# Side-chain replacements in a minibinder against a Knr4/Smi1-like protein

The target was a Knr4/Smi1-like domain-containing protein from Moraxellaceae.

Target sequence: MRIYDDNGQVSLDIIHEVESILGYNFPTSYINLIKDHDALSPVENIFDFKNIYKKEDERDLNFLSFKTDHLDGDILSNQSNVNDLENYGIKNLVVFGICANGDYICFDYRDNIEGTEPKIVLVYHDDFVDYEDGASSMVVNNVANNFDDFLNLLHE

Starting binder sequence: SIYEKLTKEELKILLSALHEFLFDYGQSERRGTPPVVPITEEEAKEIRELLKKLRKILRAKRD

Every structure and binding effect described here was predicted by computation, not measured.

## Helix 1 and position 55 of helix 2

With E20→F + R55→Q introduced, the predicted affinity of the binder for the target fell. In the starting design, binder E20 lay against target A100 and shared a backbone-to-backbone hydrogen bond with it, while binder R55 hydrogen-bonded to the backbone of target H125. The variant could not be placed reliably on the target, and neither replacement could be blamed alone. The starting design remained the parent sequence.

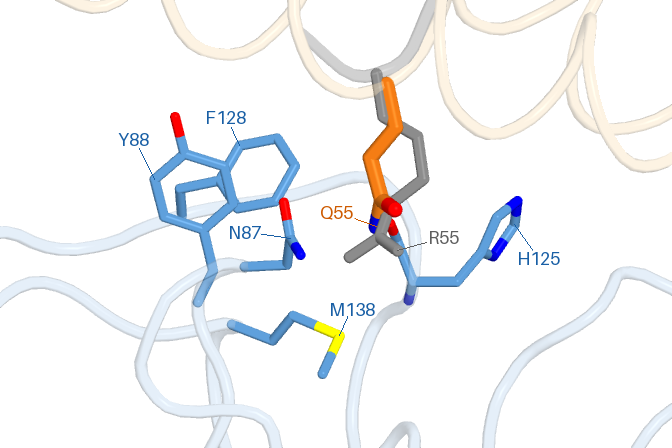
R55→Q near target N87, Y88, H125, F128 and M138, with the old side chain in gray, the new one in orange and target residues in blue. Only one of the repeated predictions is pictured each time, with dashes for its possible hydrogen bonds; only those that persist from model to model count as bonds in the text.

After F23→M, the computed affinity for the target was lower. Binder F23, on helix 1, had rested on target N62, I98 and A100, but where the methionine would sit was uncertain. Methionine is also hydrophobic, so the loss suggested that this patch preferred a broad, rigid ring to a flexible chain. F23 was retained.

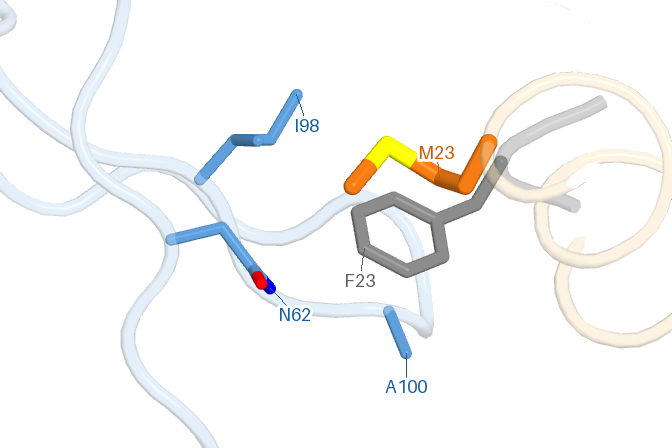
F23→M beside target N62, I98 and A100.

Due to R31→Y, the modelled interaction was undermined. Binder R31, on helix 1, had lain against target D5, formed a salt bridge with it and hydrogen-bonded to target S41. No dependable structure emerged for the variant complex, but a neutral tyrosine cannot form that salt bridge, a likely reason for the decline. The replacement was dropped.

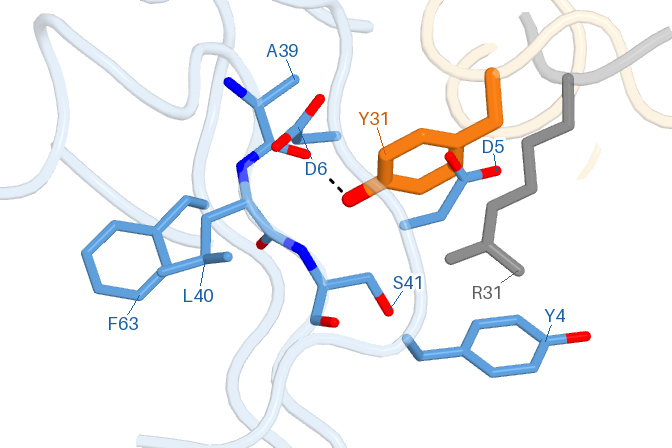
R31→Y among target residues including D5, A39, S41 and F63.

The R31→K form of the binder was predicted to grip the target less tightly, and it too was set aside. Its contacts were unresolved. Because lysine kept the positive charge, charge alone appeared insufficient here. Arginine's longer reach and its several hydrogen-bond donors may have been needed to engage target D5 and S41 together.

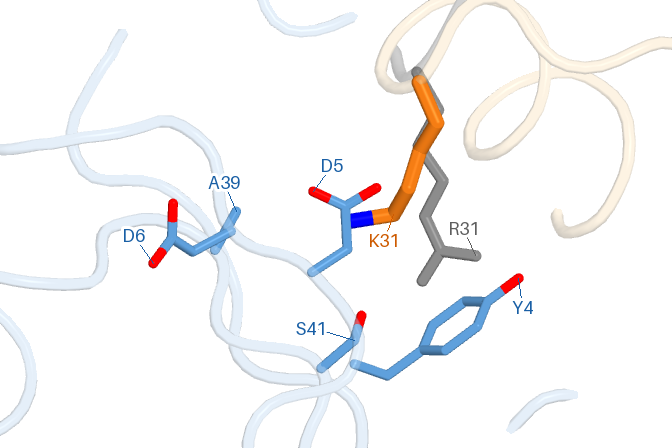
R31→K with target Y4, D5, D6, A39 and S41.

The R55→F change seemed to hurt predicted binding and left the binder's placement in doubt. A phenyl ring has no donor to take over the hydrogen bond from binder R55 to the backbone of target H125, and any hydrophobic contact it offered apparently did not compensate. The parent sequence stayed as it was.

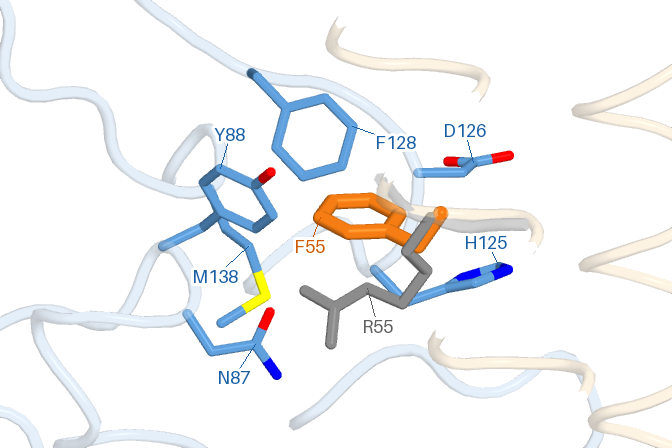
R55→F laid onto the parent's pose, near target Y88, H125, F128 and M138.

## The middle of helix 1

With L15→N introduced, the binder's computed affinity for the target dropped. Binder L15 had only grazed target H125 and D126, and the variant gave no trustworthy arrangement, so contacts explained little. Asparagine is more polar than leucine and less suited to a helix, and either property could have mattered. It was not kept.

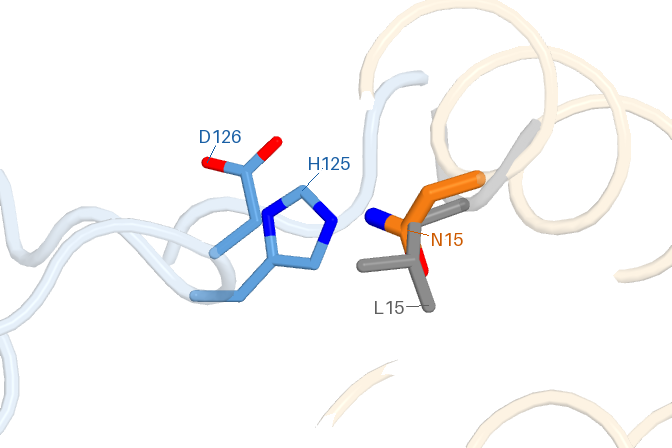
L15→N next to target H125 and D126.

After F23→I, the predicted affinity was lower than that of the parent sequence, and the binding geometry was unclear. Isoleucine is shorter than phenylalanine and branches close to the backbone, so it may have been unable to span target N62, I98 and A100. As with methionine, hydrophobicity without the ring seemed insufficient, and binder F23 stayed.

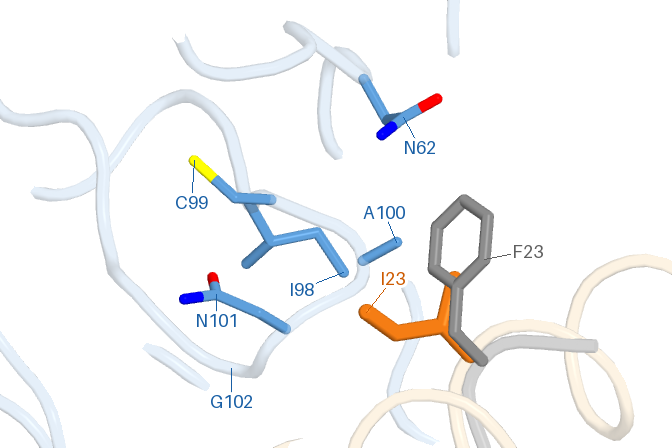
F23→I superimposed on the parent's pose, with target residues including N62, I98 and A100.

Under E20→V, the modelled interaction was essentially undisturbed. Binder V20 only brushed target A100, without the close contact and backbone hydrogen bond of E20, and binder F23 also lost its contact with that alanine. Meanwhile, binder S16 settled against target N101 and binder R30 against target S65. These shifts may have cancelled out. With no clear advantage, valine was not carried forward.

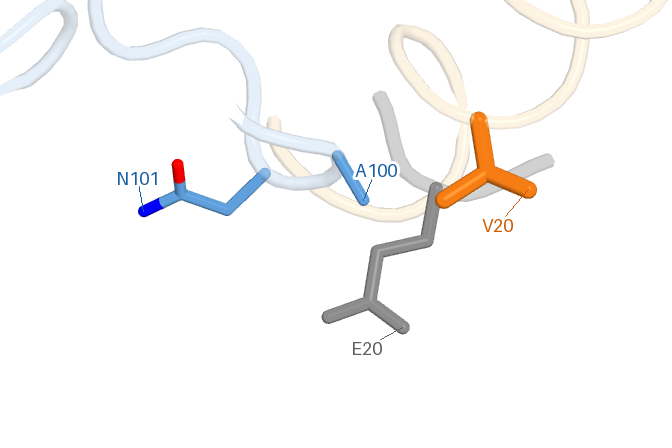
E20→V alongside target A100 and N101.

The H19→Q form of the binder was expected to hold the target far less tightly. Binder H19 had nestled against target N101, G102 and H125, whereas the glutamine's contacts could not be established. Glutamine can mimic some of histidine's hydrogen bonding but not its ring, so the large loss suggested that shape mattered at this spot. The parent sequence kept H19.

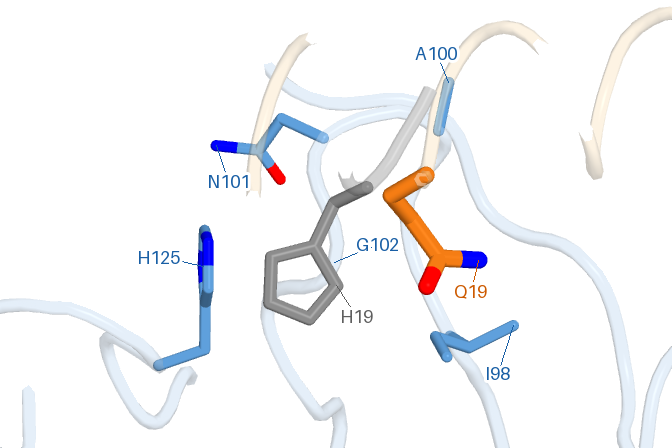
H19→Q with target I98, A100, N101, G102 and H125.

## Contacts along both helices

The Q27→Y + R55→F change seemed to hurt badly in the prediction and was discarded. Binder Q27, on helix 1, had made only glancing contact with target S41 and N62, and the variant had no well-defined position on the target. R55→F alone had given a smaller loss, so the bulky tyrosine probably added a cost, although it was not examined separately.

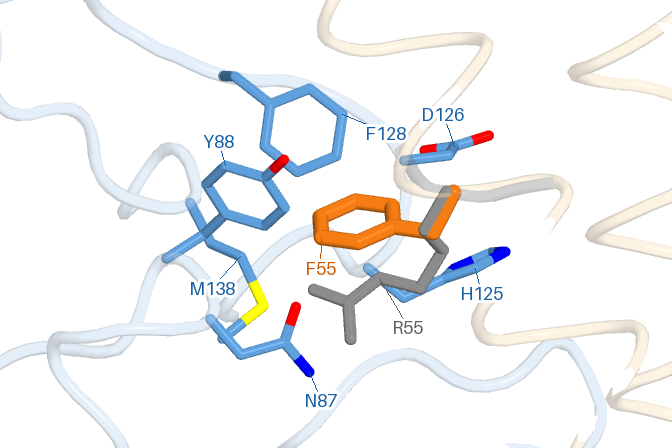
R55→F from the double variant, laid onto the parent's pose near target N87, Y88, H125 and F128.

With K12→L + L58→E introduced, the predicted affinity fell steeply. Binder K12, on helix 1, had touched target D126 and formed a salt bridge with target D127. Binder L58, on helix 2, had leaned on target D126 and F128. The new contacts were uncertain, but removing a positive charge and adding a negative one beside two aspartates plausibly created repulsion. The two effects could not be separated, and neither replacement was kept.

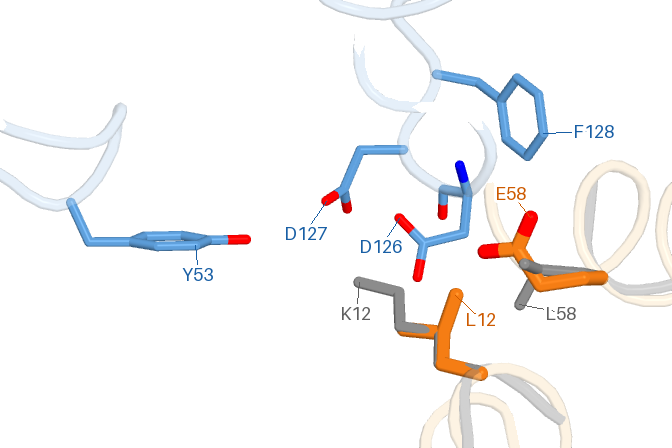
K12→L + L58→E overlaid on the parent's pose, with target Y53, D126, D127 and F128.

After S16→R + H19→F, the computed affinity was lower, and the complex could not be modelled with confidence. Binder S16 had skimmed target N101, H125 and D126, one helical turn from binder H19. Arginine may have crowded that space, or phenylalanine may have lacked the polarity that suited histidine to target N101, G102 and H125. The parent sequence was unchanged.

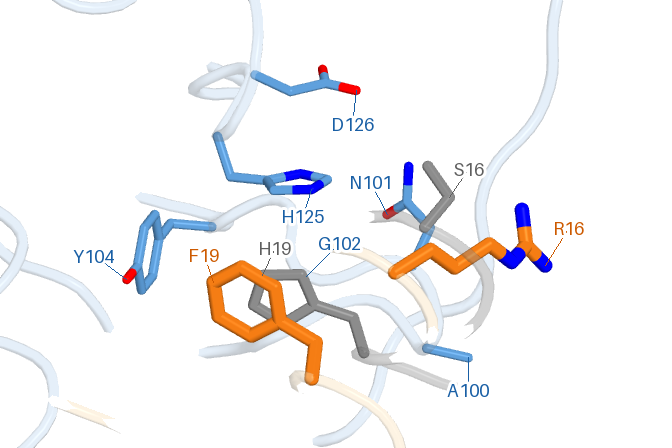
S16→R + H19→F among target residues including N101, G102, H125 and D126.

Due to R55→V, the predicted interaction was weakened, with no reliable picture of the new contacts. Valine's short, nonpolar side chain cannot hydrogen-bond to the backbone of target H125. Every variant lacking binder R55 had fared worse, which suggested a need for both length and hydrogen-bond donors, and the arginine remained.

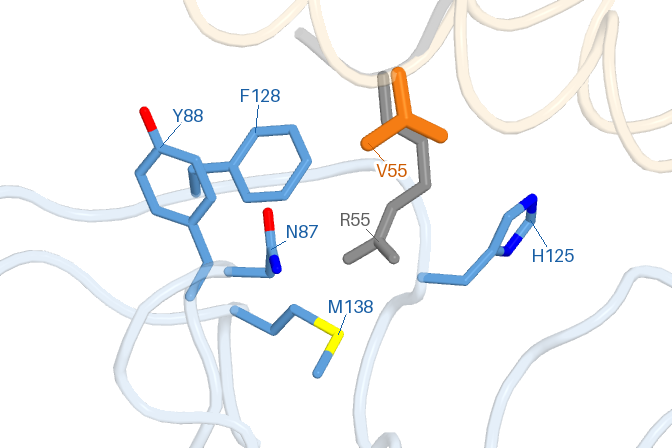
R55→V near target N87, Y88, H125, F128 and M138.

The E29→V form of the binder gripped the target less tightly in the prediction and was not adopted. Binder E29, on helix 1, had rested against target L71 without forming a salt bridge. The variant's placement was unresolved, but valine may have been too short to reach that leucine or less favorable for the helix.

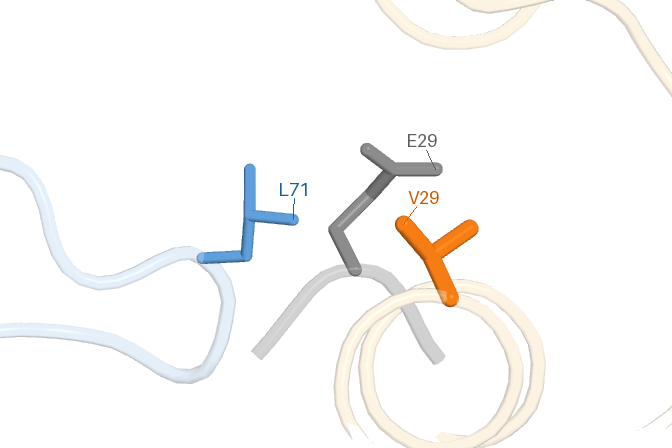
E29→V beside target L71.

## Helix 1 positions and the salt bridges of helix 2

The L15→M change seemed to help predicted binding greatly. Where binder L15 had only grazed target H125 and D126, M15 lay firmly against that histidine. Binder H19 gained a hydrogen bond to the same residue, and binder K52, on helix 2, gained contact and a backbone hydrogen bond with target N87. Methionine's longer, unbranched chain probably reached a surface that leucine and asparagine could not, letting both helices settle more closely. This variant became the parent sequence.

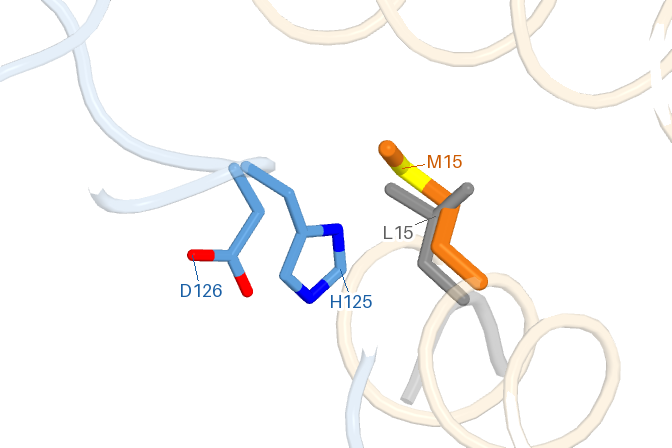
L15→M next to target H125 and D126.

With R48→H + R59→I introduced into the new parent sequence, the computed affinity fell sharply. Binder H48 touched target L71 and D72, but offered a hydrogen bond to that aspartate where R48 had made a salt bridge. Binder I59 still met target Y88 and F128, yet lost R59's salt bridge to target D130 and its contact and hydrogen bond with target S136.

The recently gained contacts of binder H19 and K52 also vanished. Binder R62 moved in on target F128 and paired with target D130, and binder E29 reached target H70, but these gains did not compensate. Losing two positive charges against an acidic surface was a likely cause, though each replacement's share was unknown. Both arginines were retained.

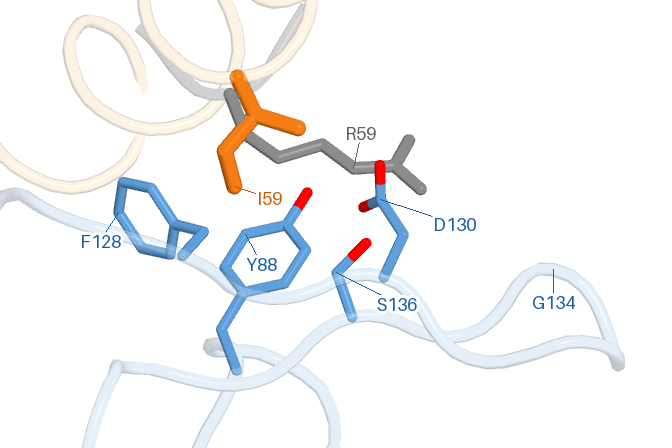
R59→I with target Y88, F128, D130, G134 and S136.

After A17→K + F21→I, the predicted affinity for the target was higher. Neither helix 1 position held a lasting contact with the target, before or after replacement. The gains appeared elsewhere: binder L22 came against target D72, and binder R30 formed a salt bridge with target D69. The effect was presumably indirect, perhaps through a shift in helix packing or the added positive charge, and could not be assigned to either replacement. Both joined M15 in the parent sequence.

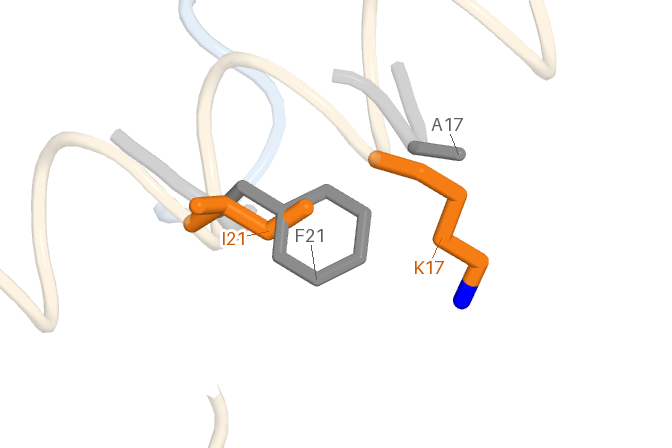
A17→K + F21→I on the binder, with no target residue near enough to be drawn.

Due to M15→L + R48→Y, the modelled interaction was severely undermined. Binder L15 again made only light contact with target H125 and D126, while binder Y48 gave up the salt bridge to target D72 and merely brushed target N81. Binder K52 lost its backbone hydrogen bond with target N87, and binder R55 its contact with target M138. The earlier single replacement at position 15 suggested that losing methionine was costly, and the missing salt bridge may have added to that. Neither replacement was carried forward.

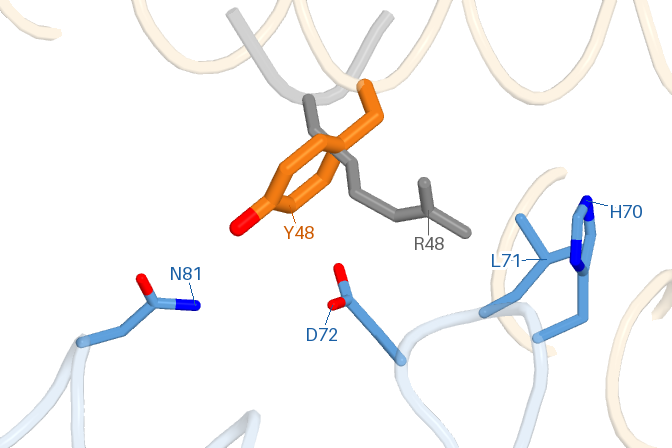
R48→Y near target H70, L71, D72 and N81.

## The interface as a whole

The best design carried L15→M + A17→K + F21→I. It was predicted to bind far better than the starting design, and its interface was modelled with confidence.

Final binder sequence: SIYEKLTKEELKILMSKLHEILFDYGQSERRGTPPVVPITEEEAKEIRELLKKLRKILRAKRD

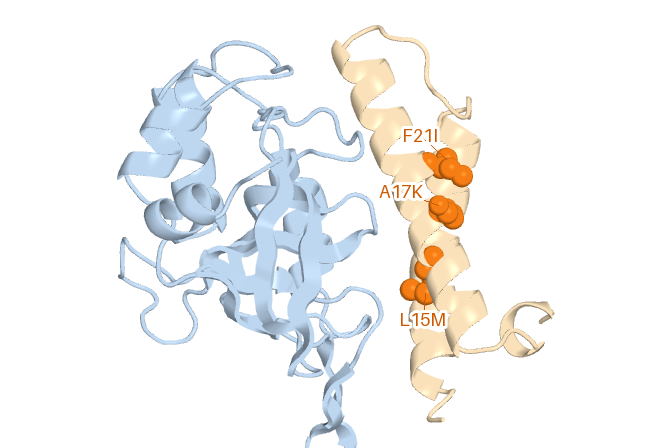
The whole final complex, with the target in pale blue, the binder in pale orange and side chains that differ from the start as orange spheres.

On helix 1, the predictions favored side chains of particular shapes: a long, flexible methionine at binder position 15 against target H125, a histidine at 19 that both touched and hydrogen-bonded to that residue, and a phenylalanine at 23 over target N62 and I98. Binder E29 was preferred to valine beside target L71, whereas binder position 20 tolerated valine. Binder K17 and I21 were favored as a pair despite making no steady contact.

Around these, the predictions favored arginines facing the target's aspartates, with binder R30, R31, R48 and R59 paired with target D69, D5, D72 and D130, respectively. Of these, only R31 was tested alone. Binder R55 supplied both reach and donors, hydrogen-bonding to target N87 and H125 while lying along target Y88, F128 and M138. Binder K12 and L58 both rested on target D126.

The predictions argued against trading the arginines at binder positions 31, 48, 55 and 59 for neutral residues, or making the binder more negative near target D126 and D127. They also disfavored a short polar residue at binder position 15, and even such seemingly mild replacements as H19→Q, F23→M and R31→K.